# Designing a minibinder for a PucR family regulator

The target is a PucR family transcriptional regulator from an unclassified Collinsella, possibly just one domain of it.

Target sequence: MLAPYDGGLLFVATSDSEQTLDVERIAQALTELIEVSGIDGGAEGLGISDILFGDEAVAQAISQAIYAQRLSCQRAEGPVRYTQLGILKTVMPFAETPEMRSFSEAILSPIREHDSEHGSELESTLAAFIENDRRIERTAKQTSQHPNTIRYRLDKVTALTGLSYKCAPEMEQLSLAYAIERARSLQ

Starting binder: MLKLKDKEAVPEDQAEEYLKELARKNPSIAVIIKRKGMTPERIQEIVDGAPEFLRKFEEKYNR

Computed backbone of the complex, before any changes:
Amino acid sequence: MLAPYDGGLLFVATSDSEQTLDVERIAQALTELIEVSGIDGGAEGLGISDILFGDEAVAQAISQAIYAQRLSCQRAEGPVRYTQLGILKTVMPFAETPEMRSFSEAILSPIREHDSEHGSELESTLAAFIENDRRIERTAKQTSQHPNTIRYRLDKVTALTGLSYKCAPEMEQLSLAYAIERARSLQ
Amino acid sequence: MLKLKDKEAVPEDQAEEYLKELARKNPSIAVIIKRKGMTPERIQEIVDGAPEFLRKFEEKYNR
């Protein structure tokens, strides 16, 4: 099924076999259809659902494709598959609950207050660290900063939150707080 | 949508198992794509051509 959706094109497929749902071929075929139709504008996202079964599969697939397309647009990094969202797909249904908001706020608020008071970039540095696989050198390169600057800022995050980026259980809490905030921003 | 179904008589006490089996045999996927220059008219032209696209897609992937 092809249908209009919010200034874009929605494709929904149901097959009698799992083997006939080739995600990459479907995405390529849709891209080719748009190109032969003469639409040559810039990409505004391509989102792909998981492969779903059951009575609610179509509705769930559409919901997943919406989230993936929004992320694809925001990152400008090409197609996004819902299965590639990692922890975000687990957090998204609960991100607005009082429990999740309280958890993320308790961790992020001290960082935000410090950044507001001192004109610092601790929260953005933490976000970049998480997005760069928790690697100091990659974070430094992406932010055009020296690795020691990244370490200093993350040490400051530790001082403000009580959670060390060097301690796996504590870093997981920092990552979860960030994931909750990210999931809320996509809604 | 592509759909293939066998009709079988199913006792009511096995209806849950039958529905689970159908769900396992009917996978679904959705894809959303947006581009600049997608006007309502252009989107509608693509949608009006959908039967031909779906037919070619089914032939290519359904052996």

All structures and changes in binding described here are computed predictions, not measurements.

## The binder's strand and second helix

The first step changes valine 31 to isoleucine, and predicted binding is about as strong as in the starting design, our initial reference. This strand residue keeps its backbone hydrogen bond to the target's Phe11 and adds packing against Phe11, Ile26 and Ala27. The greasy pocket seems to accept an extra carbon without rewarding it.

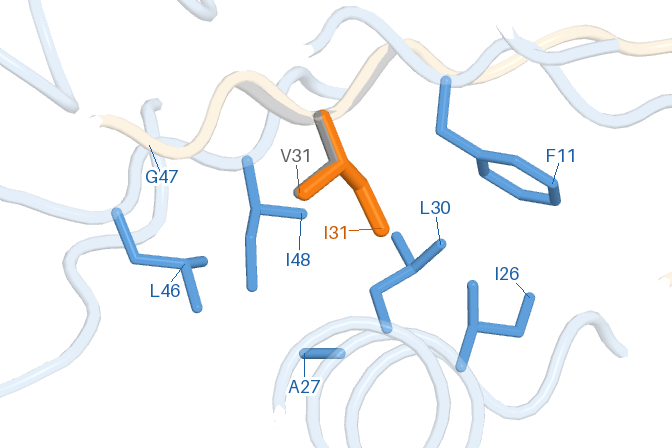
Valine 31 to isoleucine near target Phe11, Ile26 and Leu30, with the old side chain gray, the new one orange and the target blue. Throughout, dashed lines are the polar contacts of just the one model drawn; only those that persist from model to model count as bonds in the text.

Next come arginine 42 to lysine and phenylalanine 57 to glutamate, a variant the model rates about level with the reference. Lys42 preserves arginine's hydrogen bond to the backbone of target Ser37. Glu57 gives up packing on target Ile26 and sits near the like-charged Glu32, at surprisingly little apparent cost.

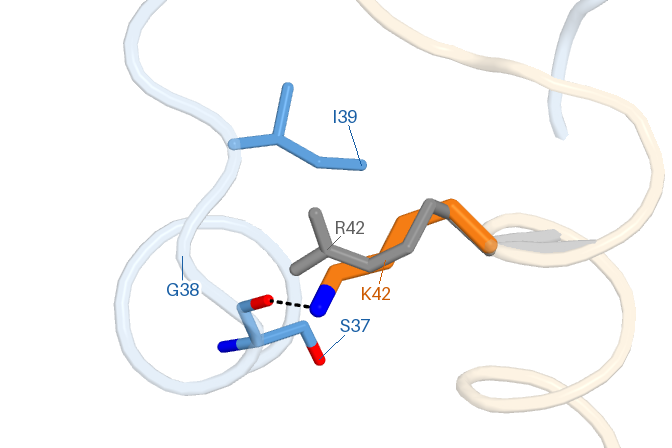
Arginine 42 to lysine beside target Ser37, Gly38 and Ile39.

Once leucine 2 becomes histidine, the binder is expected to be neither tighter nor weaker. This loop leucine only grazes target Thr14, and histidine finds no lasting partner, so little seems at stake.

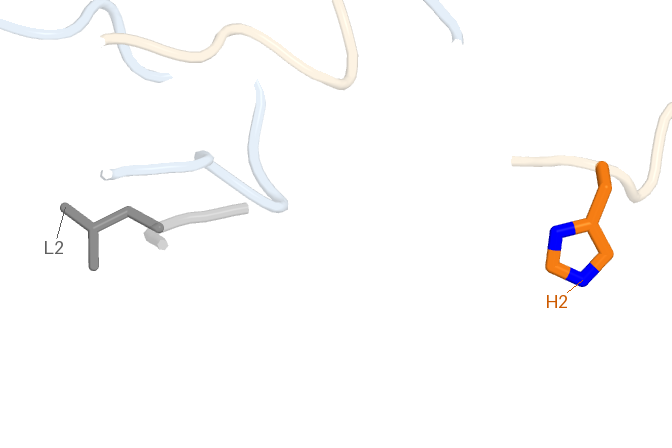
Leucine 2 to histidine, with the old binder overlaid on the new pose and no target residue close enough to draw.

With phenylalanine 53 changed to leucine, the binder is predicted to associate about as readily as before. The ring reaches from the second helix to the target's Leu2, Phe11, Ala29, Leu30 and Leu33, while leucine retains only Leu33. The contacts don't explain why that loss is tolerated.

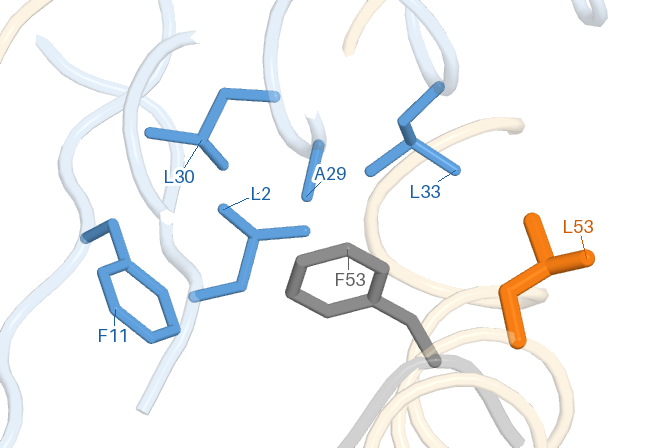
Phenylalanine 53 to leucine among target Leu2, Phe11, Ala29, Leu30 and Leu33.

Changing phenylalanine 57 to serine leaves modelled binding essentially unaffected. Serine loses the contact with target Ile26 and merely brushes Glu32. Together with the glutamate result, this suggests the ring is dispensable in this design.

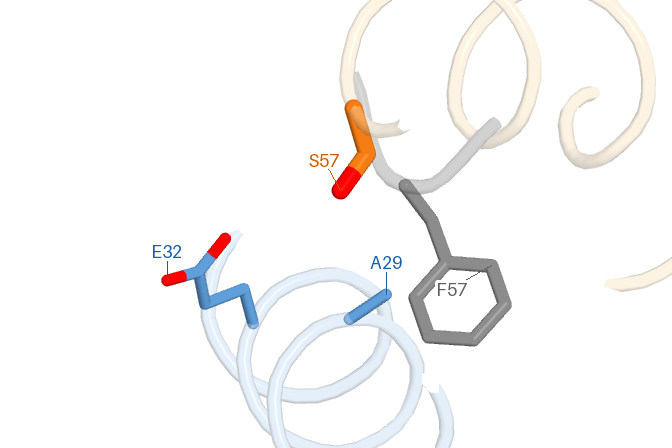
Phenylalanine 57 to serine near target Ala29 and Glu32, with the old binder overlaid on the new pose.

## The loops and the ends of the strand

In the leucine 4 to glutamate variant, the computed interaction is about as strong as the reference's. Neither residue touches the target consistently, which probably makes the added charge harmless.

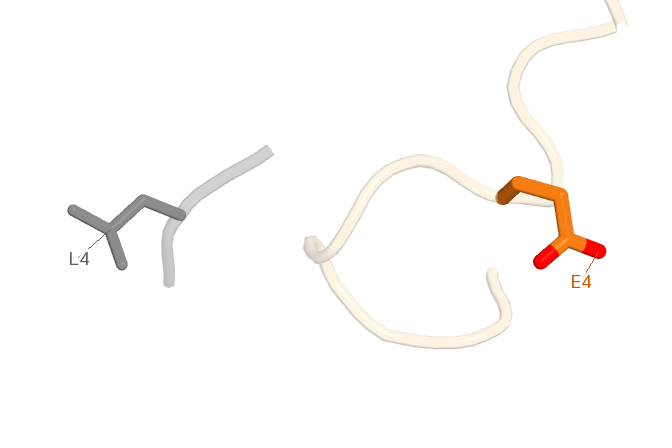
Leucine 4 to glutamate, with the old binder overlaid on the new pose and no target residue within drawing range.

Lysine 36 to histidine with isoleucine 43 to proline makes a weaker binder, by the model's reckoning. In the reference, Lys36 hydrogen-bonds through its backbone to target Gly42, and Ile43 rests on target Pro4, Gly7 and Gly8. The variant cannot be placed reliably, so its contacts are unknown. Proline may disrupt the second helix, but either replacement could be responsible.

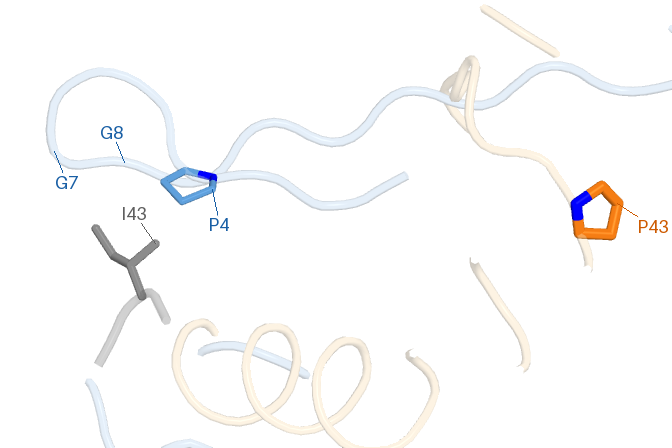
Isoleucine 43 to proline near target Pro4, Gly7 and Gly8, with the variant overlaid on the earlier pose.

With proline 27 to tyrosine and isoleucine 32 to tyrosine, predicted binding tightens. Tyr27 keeps the backbone bond to target Ser15 and newly touches Asp16 and Ile51. Tyr32 retains isoleucine's packing on target Tyr5, Ala65, Ile66 and Gln69 while adding hydrogen bonds to the backbone of Tyr5 and Asp6. A ring tipped with a hydroxyl plausibly suits such a partly polar site, though the credit cannot be divided. Both replacements enter the reference.

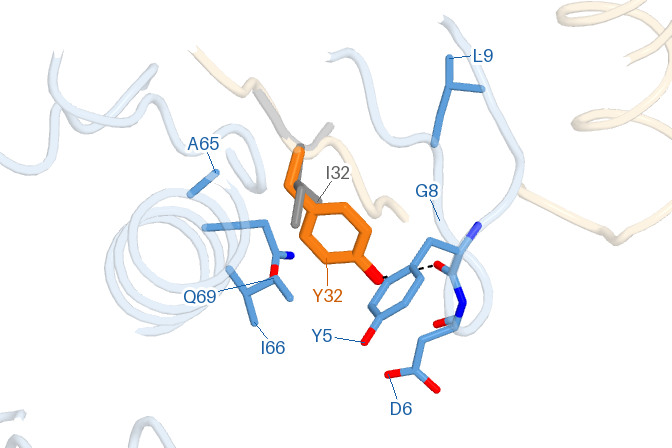
Isoleucine 32 to tyrosine among target Tyr5, Asp6, Ala65, Ile66 and Gln69.

The arginine 35 to leucine variant is expected to engage the target about as readily as this new reference. At the strand's end, hydrogen bonds to the backbone of target Gly42 and Glu44 give way to packing on Leu9, Ile34 and Ile39 and a backbone bond to Gly7. It looks like an even trade, and the reference stands.

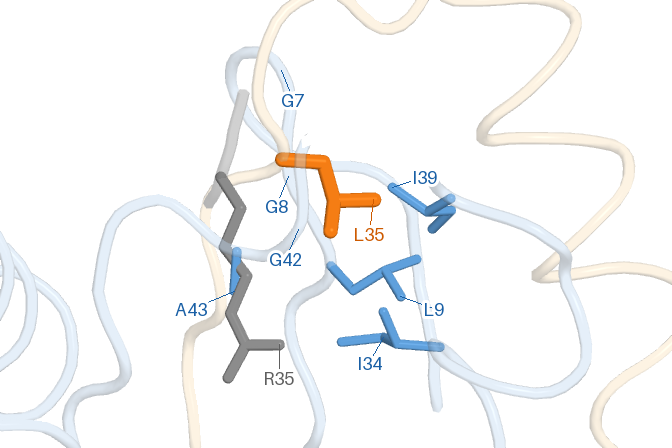
Arginine 35 to leucine near target Gly7, Leu9, Ile34, Ile39 and Gly42.

## The flanking helices and the strand between them

When arginine 35 to leucine is paired with lysine 60 to leucine, modelled binding improves greatly. Leu35 lies against target Ile34, Ile39 and Ala43. Lys60 has no stable partner, whereas Leu60 packs on Ala29, Glu32 and Leu33 of a target helix. Since Leu35 alone changes little, this added hydrophobic contact probably drives the gain, although the leucines may cooperate. The binder's Glu8 and Val10 also form backbone bonds with target Leu2. Both leucines are carried forward.

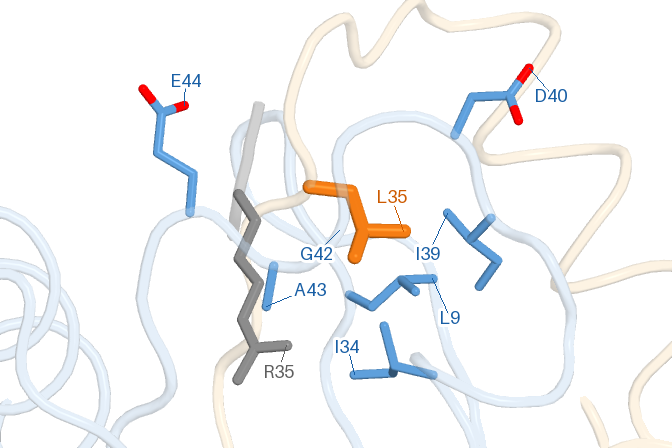
Arginine 35 to leucine near target Ile34, Ile39, Gly42 and Ala43.

Changing tyrosine 18 to arginine strengthens the predicted interaction. Both residues pack from the first helix onto target Met1, so the local contacts offer no explanation. The benefit may be indirect: the binder's Leu4 now meets target Ala13, and its Lys5 forms a backbone bond with Thr14. Arg18 joins the reference.

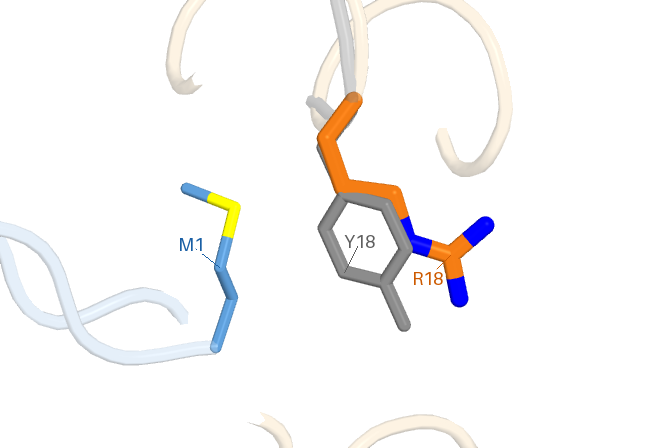
Tyrosine 18 to arginine beside target Met1.

The model judges alanine 23 to histidine with isoleucine 43 to leucine a far weaker binder. Ala23 nestles against target Gly54 and shares a backbone hydrogen bond with it; His23 loses both interactions. Leu43 keeps target Pro4 and Gly8 and adds Gly7 and Leu9. The binder's Leu4 and Lys5 also lose their new contacts. Histidine may be too bulky for this close approach, but neither replacement is tested alone.

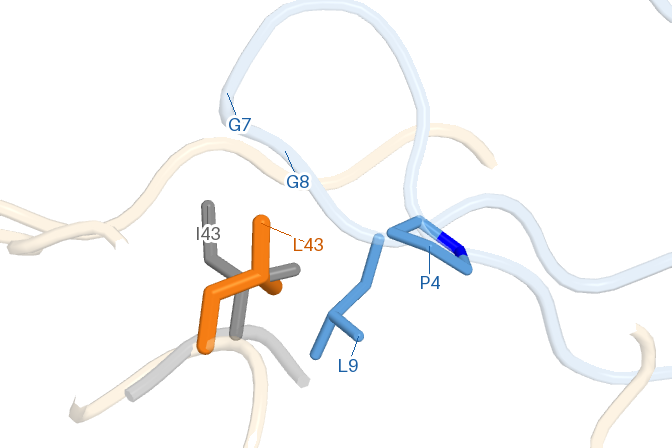
Isoleucine 43 to leucine beside target Pro4, Gly7, Gly8 and Leu9.

With proline 11 to valine and tyrosine 27 to tryptophan, the binder becomes much weaker in the prediction. Loop residue 11 goes from skimming target Pro4 to no persistent contact. Trp27 keeps tyrosine's partners and adds target Leu52, yet the Leu4 and Lys5 contacts again disappear. Losing proline's rigidity or fitting a larger ring might shift the binder's loop, but the cause is unclear.

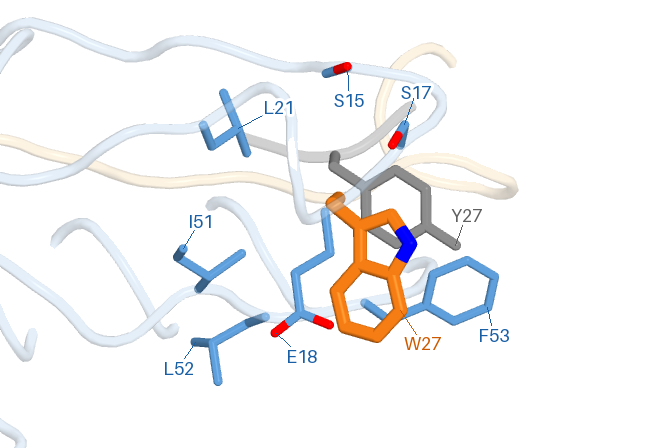
Tyrosine 27 to tryptophan near target Ser15, Glu18, Ile51, Leu52 and Phe53.

Lysine 3 to phenylalanine with glutamate 16 to aspartate is predicted to associate about as readily as the reference. Either residue at position 3 makes only glancing contact with target Thr14. Asp16 gains a hydrogen bond to target Tyr5, perhaps too exposed to water to count for much.

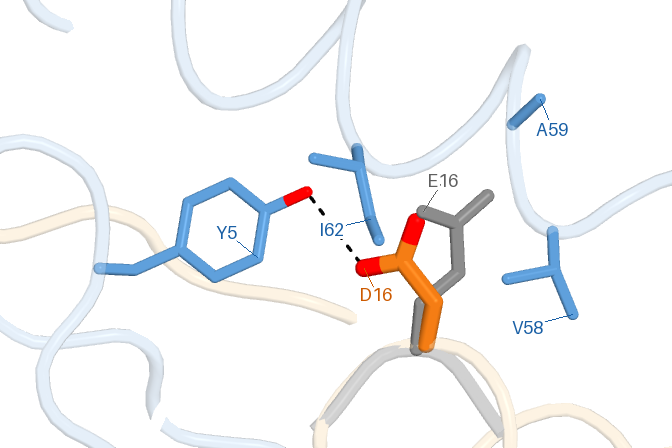
Glutamate 16 to aspartate near target Tyr5, Val58, Ala59 and Ile62.

After lysine 5 to leucine and serine 28 to alanine, computed binding is little changed. Leu5 forfeits the salt bridge to target Asp16 and the backbone bond to Thr14. Ala28 loses serine's hydrogen bond to Thr14 but stays paired with target Leu52. These polar contacts appear expendable, so the loop's detachment may not explain the earlier declines by itself.

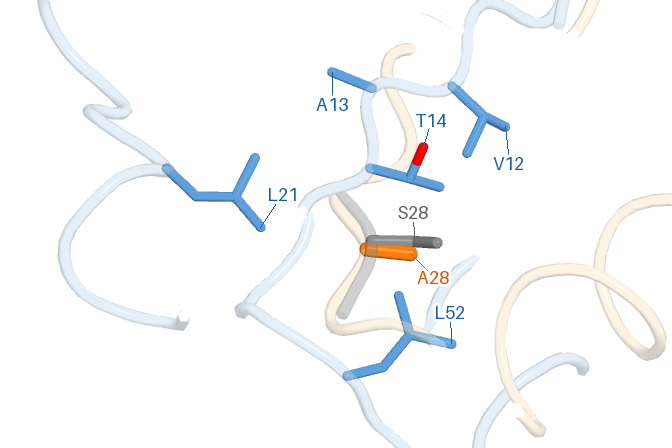
Serine 28 to alanine near target Ala13, Thr14 and Leu52.

Serine 28 to valine with valine 31 to isoleucine weakens the predicted interaction. Val28 presses on target Thr14 instead of hydrogen-bonding to it, Ile31 adds target Ile26, and the binder's Leu4 and Lys5 lose their hold. Ile31 is tolerated in the starting design and Ala28 in the previous step, so valine's branched bulk is the likelier, though unproven, cause.

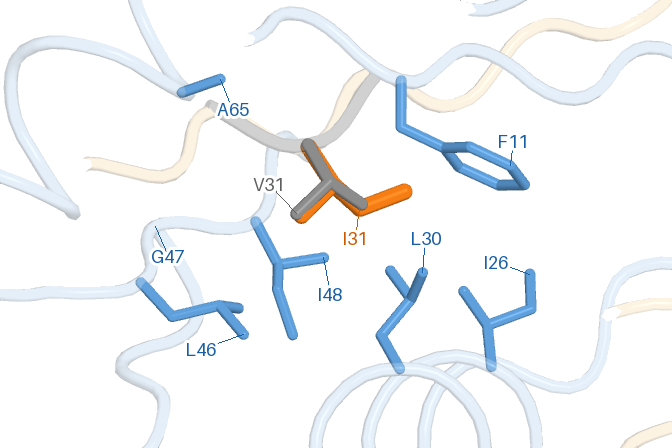
Valine 31 to isoleucine among target Phe11, Ile26, Leu30, Leu46 and Ile48.

## What this target wants

The best design carries Tyr27, Tyr32, Leu35, Leu60 and Arg18, and is predicted to bind far better than the start.

Final binder: MLKLKDKEAVPEDQAEERLKELARKNYSIAVYIKLKGMTPERIQEIVDGAPEFLRKFEELYNR

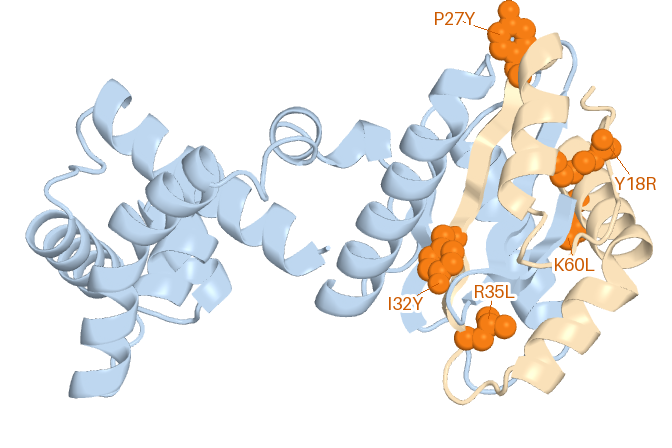
The final complex, with the target pale blue, the binder pale orange and side chains that differ from the start as orange spheres.

The predictions favor a binder strand, positions 27 to 35, that pairs with the target's backbone on both sides and lays hydrophobic side chains at 29, 31 and 33 against it. They favor tyrosines at 27 and 32, supported as a pair, with Tyr32 combining packing and hydrogen bonding. On the second helix, leucine at 60 covers target Ala29 and Leu33, in the company of Leu35. Arginine is preferred to tyrosine at 18, for uncertain reasons.

Small residues look safest at binder positions 23 and 28, as do proline at 11 and isoleucine at 43. Histidine at 23 or 36, valine at 11 or 28, tryptophan at 27, and proline or leucine at 43 all appear in variants predicted to be weaker, although always alongside another replacement. Extra contacts alone, as at position 31, do not guarantee better predicted binding.